# Nanobody mutations against an antibiotic biosynthesis monooxygenase

The target was an antibiotic biosynthesis monooxygenase from a Crocinitomicaceae bacterium.

Target sequence: MSLTRIVKLSISSSEHLSFEQFFGENRKVILSFEGCKHVELLKSSGDVYFTYSIWDNETSLNAYRNSTPFERIWSKTKTFFSGKPEAWSLDKINYE

Starting nanobody, numbered sequentially: QVQLVESGGGLVQPGGSLRLSCVDSRSLVGIRDNNWYRQAPGKERELVAALMKGGIINYADSVKGRFTISRDNAKNTVYLQMRDLKPEDTAVYYCNLEDPGNLSNSPWGQGTQVTVSS

Structure prediction before any mutation:
């Protein structure tokens, strides 16, 4: 069963373009981790963004989260924040 | 229930120095990401410095070269050494011990005021 990870980020209004560029520069690093199937950034009409990623399982996601690349990426990402981040690990509900 | 206590704020003249401390009663400093944030009146809260549990450090551009984050695991304390303080550094400073895997369980202190004025 794959795992969907959603992270809600509130980004300072002056930092939107810088944040989008930084995510774009690092998206492939995240996607290169074993067990990562998908990584994308979604933008609202305001200051809220979501990262949406798909992982094989919690172990694969934790391997990324405990890695040096994660620490570099996340420590820089925080410099863009205007509010507290939130995150969820989710199971996809399939309909026919 | 506050588990973090910030101290070391105060009134200081431009060019002065302060050292902020954040003491954690649950011994989380060595196993969490250690963050200092600040919020000035009418402004958004912003990250000042991050010391990741693995040791990577990042600073806001506005404080690079002037502020230093550090920790002492034996004392369960995180520090922010602020030098060459400017009026725009005036804010309430908050410490935060973040677990990126469980962001909802990432405690905050109640804040310490830093005021820089002549």
């Amino acid at each position: 069963m794959s795992l969907t990870r959603i992270v809600k980020l509130s980004i300072s209004s002056s930092e939107h373009l810088s944040f989008e560029q930084f995510f774009g520069e690092n998206r492939k690093v995240i996607l290169s981790f074993e067990g990562c199937k998908h990584v994308e950034l979604l933008k609202s009409s305001g200051d809220v963004y979501f990262t949406y990623s798909i992982w094989d399982n919690e172990t694969s996601l934790n391997a990324y989260r405990n890695s040096t690349p994660f620490e570099r990426i996340w420590s820089k990402t925080k410099t863009f924040f205007s509010g507290k981040p939130e995150a969820w690990s989710l199971d996809k509900i399939n309909y026919e | 229930q506050v588990q973090l206590v910030e101290s070391g704020g105060g009134l200081v003249q431009p060019g002065g120095s302060l050292r902020l401390s954040c003491v954690d009663s649950r011994s989380l400093v060595g196993i969490r990401d250690n963050n200092w944030y600040r919020q000035a009146p009418g402004k958004e809260r912003e990250l000042v410095a991050a010391l990741m549990k693995g040791g990577i450090i990042n600073y806001a551009d506005s404080v690079k070269g002037r502020f230093t984050i550090s920790r002492d695991n034996a004392k369960n304390t995180v520090y922010l050494q602020m030098r060459d303080l400017k009026p725009e550094d005036t804010a309430v400073y908050y410490c935060n011990l973040e677990d990126p895997g469980n962001l909802s369980n990432s405690p905050w202190g109640q804040g310490t005021q830093v005021t820089v004025s002549s």

All structures and binding outcomes here came from computed predictions, with nothing measured.

## The CDRs and the target's helical face

D33->Y, G55->A, Y59->N and L103->F: predicted binding deteriorated versus the parent, the starting nanobody. Y33 and F103 both reached target W74, but CDR1 gave up the D33 salt bridge to target K78, and CDR2 lost contacts with target E71. The added aromatic contact apparently did not compensate.

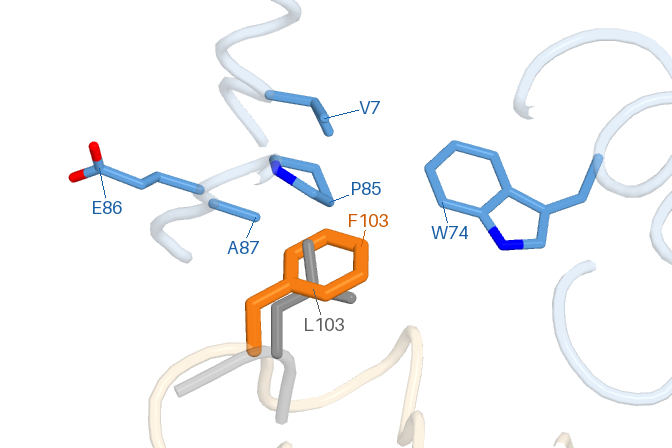
L103->F beside target W74, P85, E86 and A87, with the old side chain gray, the new one orange and target residues blue. Throughout, dashed lines are the polar contacts of just the one model drawn; the text counts only contacts that most of the models share.

Predicted binding by the D33->Y, M52->D variant fell far behind the parent's. The D33 salt bridge disappeared again. In CDR2, M52 had lain across target E71, W74, S75 and K78, whereas aspartate only hydrogen-bonded to S75, probably leaving that surface poorly covered.

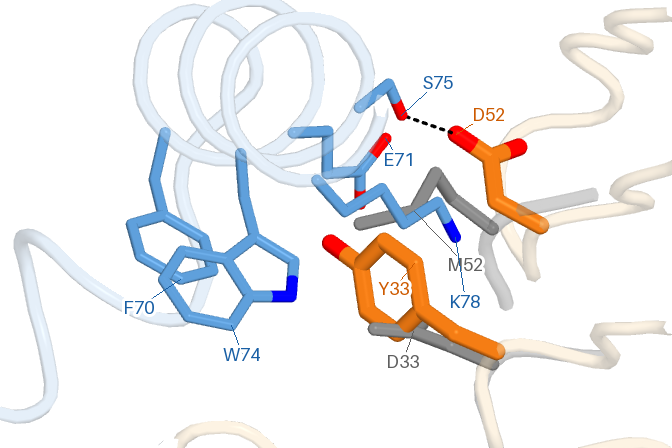
M52->D and D33->Y near target E71, W74, S75 and K78.

With I56->H and G101->Y, modelled binding appeared diminished. H56 kept isoleucine's contacts with target E71 and R72, and Y101 reached target N62, R65 and N66. However, binder P100 lost target R65 and binder E98 stopped resting against target W74, so tyrosine may have displaced CDR3.

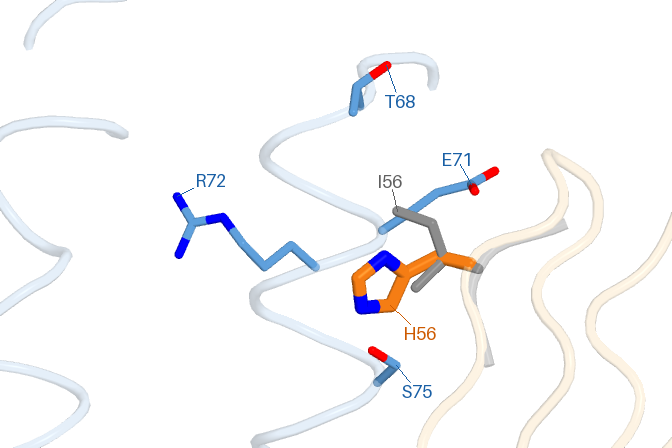
I56->H beside target E71 and R72.

M52->L and S104->N: predicted binding improved, and this candidate became the parent. Leucine touched less than methionine had, keeping target E71 and S75. In CDR3, S104 had made no steady contact, while N104 met target E86 and hydrogen-bonded to the A87 backbone. An amide suits an exposed strand backbone, though neither mutation was tested alone.

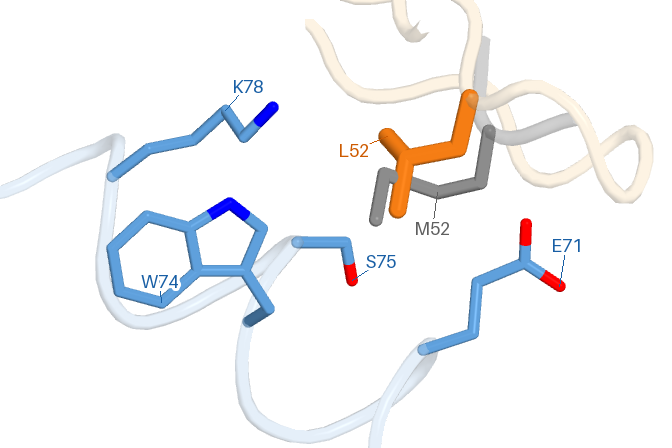
M52->L among target E71, W74, S75 and K78.

Computed binding by the E98->D, G101->S candidate trailed the parent's badly. The shorter acid in CDR3 kept the salt bridge to target K78 but no longer reached W74. S101 added contact with target R65. These modest changes did not clearly explain so large a drop.

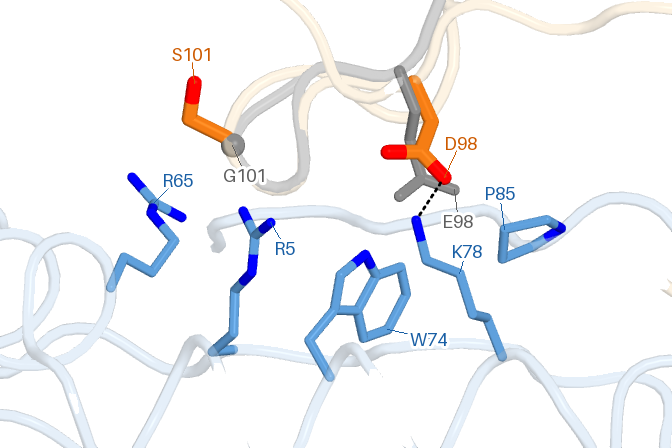
E98->D and G101->S with target R65, W74 and K78.

In the presence of L52->T and S106->L, predicted binding was greatly diminished. Threonine replaced leucine's packing with a hydrogen bond to target E71, again suggesting that a small polar group covered this helix poorly. L106 only grazed target K84.

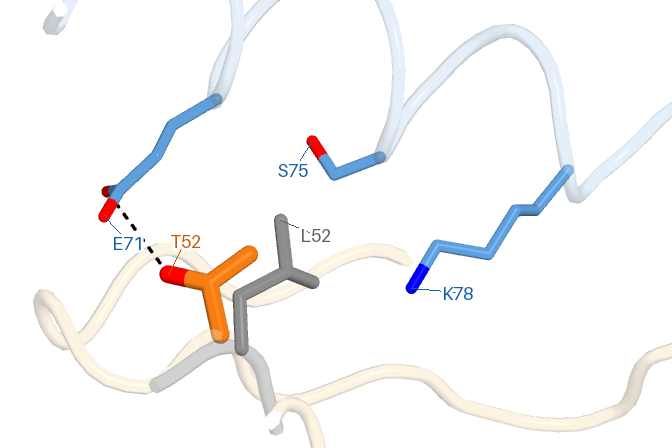
L52->T near target E71 and S75.

I56->D and G101->S: modelled binding deteriorated sharply versus the parent. D56 gave up target R72 but hydrogen-bonded to E71 through its own backbone, and also to S75, while S101 met target R65. Placing an acid near E71 may have been costly, but the contacts left the cause unclear.

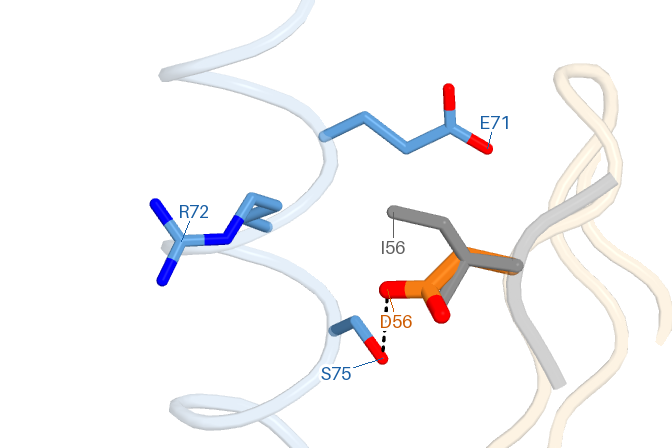
I56->D beside target E71, R72 and S75.

Predicted binding by the L28->I, L52->M, K53->R, N104->D variant trailed the parent's. M52 regained target W74, R53 hydrogen-bonded to target N66, and position 28 stayed uninvolved. D104 lost asparagine's strand contacts, plausibly repelled by target E86, and the binder's D33 salt bridge also went.

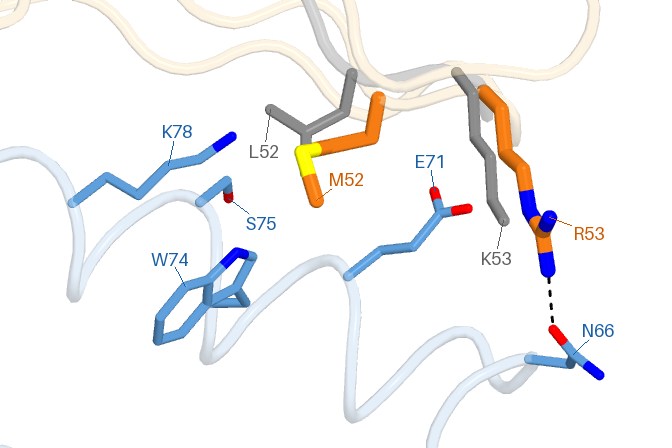
L52->M and K53->R with target N66, E71, W74 and S75.

## CDR3, the target strand and neighboring CDR2 contacts

With I57->T, D99->K, P100->G and L103->F, predicted binding appeared much weaker, and the complex could not be modelled reliably. Positions 57 and 99 had made no steady contact, but P100 had touched target R5, R65, F70 and W74. Replacing a rigid proline with glycine may have loosened CDR3.

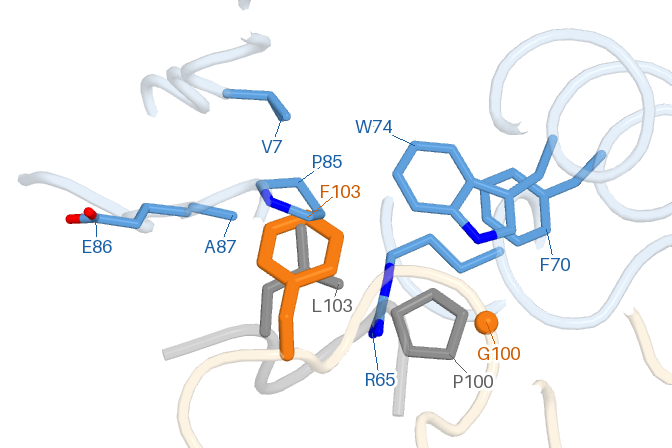
L103->F and P100->G with target R65, F70, W74 and P85.

N58->G and L103->G: computed binding improved, making this the parent. G58 lost asparagine's hydrogen bond to the target S75 backbone. G103 exchanged leucine's packing for a backbone-to-backbone hydrogen bond with target P85, and framework Y37 engaged target G83. Removing side chains perhaps let the nanobody settle differently.

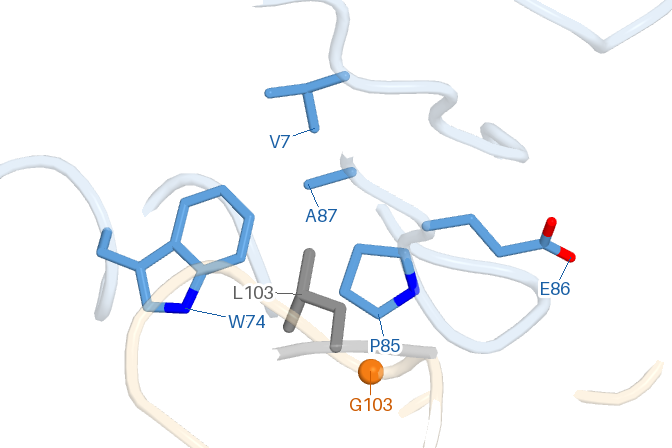
L103->G beside target W74, P85, E86 and A87.

Predicted binding by the I56->D, E98->D, G101->S, G103->L candidate surpassed the parent's, and it was carried forward. L103 again covered target W74, P85 and E86. D98 kept the salt bridge to target K78, D56 added a hydrogen bond from its backbone to target E71 despite their like charges, and S101 contributed little contact.

The first three mutations had appeared in candidates predicted to be far worse. Here they came together and alongside G58, so their value seemed to depend on context.

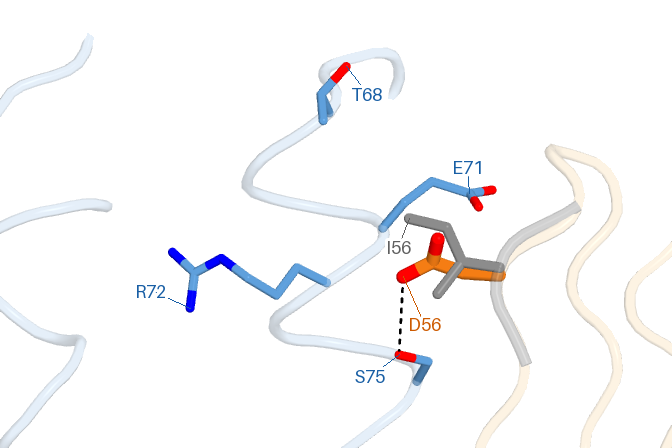
I56->D with target E71, R72 and S75.

In the presence of N35->D and G58->H, predicted binding dropped steeply, with no trustworthy binding pose. N35 in CDR1 had hydrogen-bonded to target K78, and G58 had just brushed target S75 and T79. Histidine may have crowded the helix, or another acid near binder D33 and D98 may have been unfavorable.

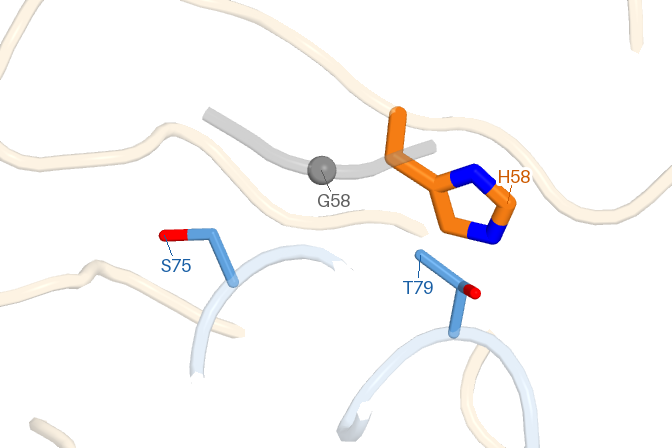
G58->H near target S75 and T79.

L52->I and D98->L: predicted binding deteriorated greatly, and the pose was again uncertain. Leucine at 98 could not form a salt bridge with target K78, a likely cost. Isoleucine, which branches closer to the backbone, may also have fitted the helix less well than L52.

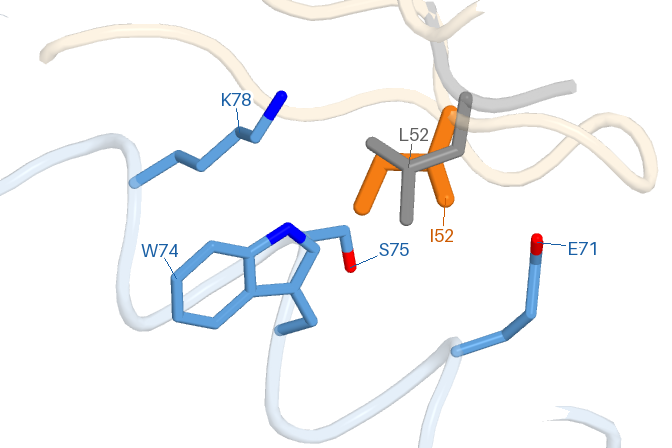
L52->I, laid onto the parent's pose, with target E71, W74, S75 and K78.

Modelled binding by the D98->E, P100->G variant trailed the parent's. E98 kept target K78 and regained W74. G100 hydrogen-bonded through its backbone to target R65 but lost proline's packing against R65 and F70, which may have outweighed that gain.

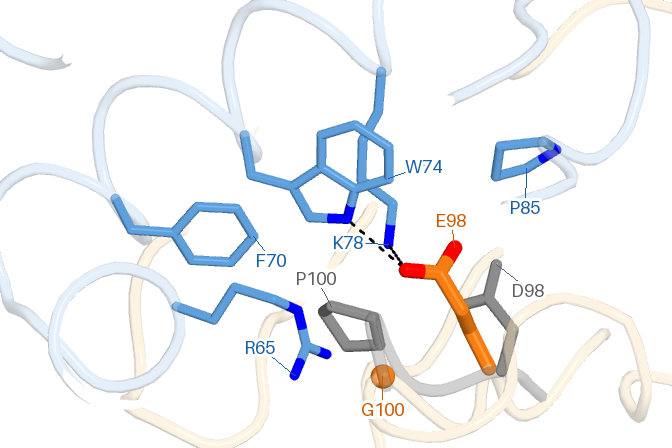
P100->G and D98->E with target R65, F70, W74 and K78.

With G58->V, Y59->F, L103->I and N104->D, predicted binding appeared greatly diminished. I103 lost target W74 while gaining A87, and D104 again forfeited the hydrogen bond to the A87 backbone. V58 touched target S75, F59 made no steady contact, and binder L52 slipped off target E71 and W74. Both loops seemed affected.

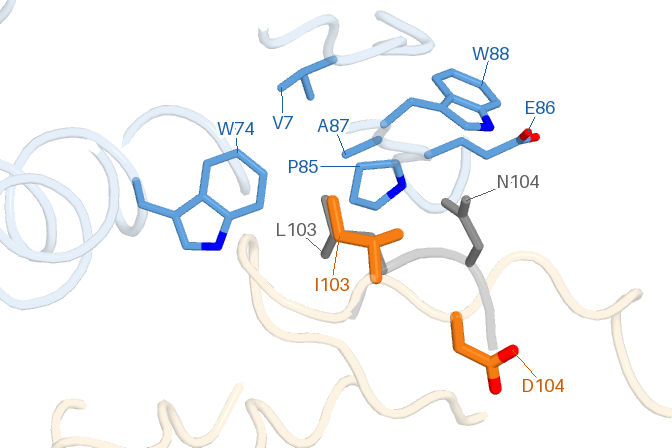
L103->I and N104->D near target W74, P85, E86 and A87.

## Around target E71, W74 and K78

L52->G and Y59->W: computed binding deteriorated markedly versus the parent. Glycine removed the side chain covering target E71, W74 and S75, probably leaving a gap. W59, like tyrosine, only skimmed target T79.

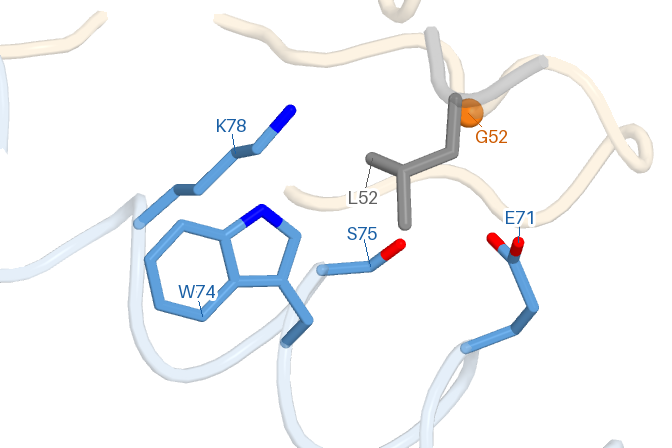
L52->G beside target E71, W74 and S75.

Predicted binding by the D98->E, S106->D candidate fell short of the parent's. E98 added a hydrogen bond to target W74, and D106 kept serine's backbone-mediated bond to target K84. Binder N104, however, lost target E86 and A87, again pointing to the value of that strand contact.

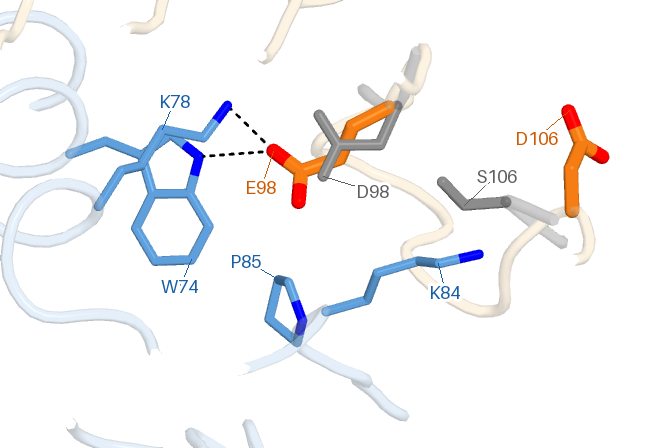
D98->E and S106->D with target W74, K78 and K84.

In the presence of G54->S, D56->Q, N96->G and D98->E, modelled binding appeared much reduced. S54 still hydrogen-bonded to target E71, but Q56 lost aspartate's backbone bond there. G96 gave up target K84, and framework Y37 left target G83. E98 reached target W74, apparently without offsetting these losses.

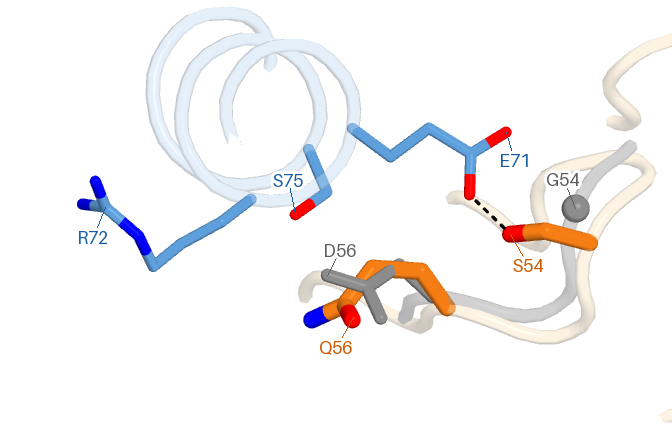
D56->Q and G54->S near target E71, R72 and S75.

L52->Y and D56->T: predicted binding deteriorated substantially. Tyrosine contacted target S75 and K78 but abandoned E71 and W74, while T56 made no steady contact. Framework Y37 also lost target G83, suggesting that the larger ring shifted the nanobody.

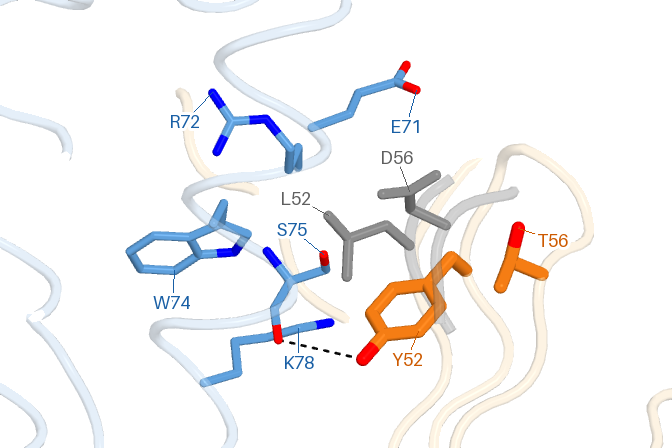
L52->Y and D56->T with target E71, W74, S75 and K78.

## The whole interface

The best design came from the I56->D, E98->D, G101->S, G103->L candidate. Relative to the start, it carried M52->L, I56->D, N58->G, E98->D, G101->S and S104->N. Its interface was modelled with confidence, and its predicted binding was far better than the starting nanobody's.

Final sequence: QVQLVESGGGLVQPGGSLRLSCVDSRSLVGIRDNNWYRQAPGKERELVAALLKGGDIGYADSVKGRFTISRDNAKNTVYLQMRDLKPEDTAVYYCNLDDPSNLNNSPWGQGTQVTVSS

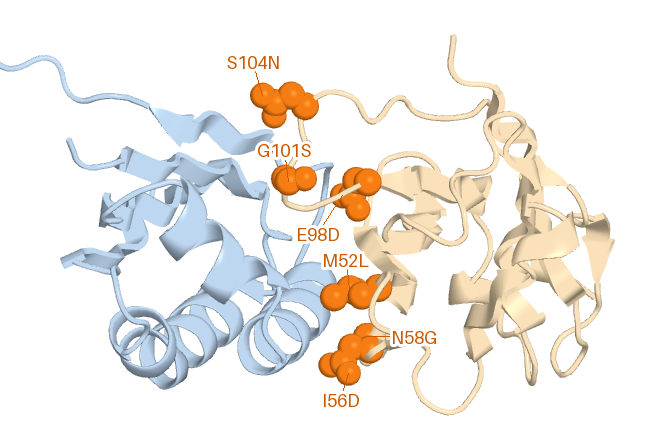
The final complex, with the target pale blue, the binder pale orange and side chains differing from the start as orange spheres.

Mutations always came in groups, so preferences at single positions remained inferences. On the target helix, the predictions favored a medium-sized, nonpolar leucine at binder position 52, covering E71, W74 and S75. They also favored surrounding target K78 with binder D33, N35 and an acid at 98. Aspartates at 56 and 98 did well together in a background with G58 and S101.

In CDR3, the predictions favored a rigid P100 against target R65 and F70, and a neutral N104 bonding to the target A87 backbone. Leucine at 103 bridged helix and strand, although glycine was also accommodated. Binder Y37, N96, S106 and W108 supported these contacts along the target's G83–K84 loop.

The changes to avoid, by the same predictions, were small, polar, beta-branched or aromatic residues at 52, bulk at 58, glycine at 100, an acid at 104, and loss of a salt bridge to target K78.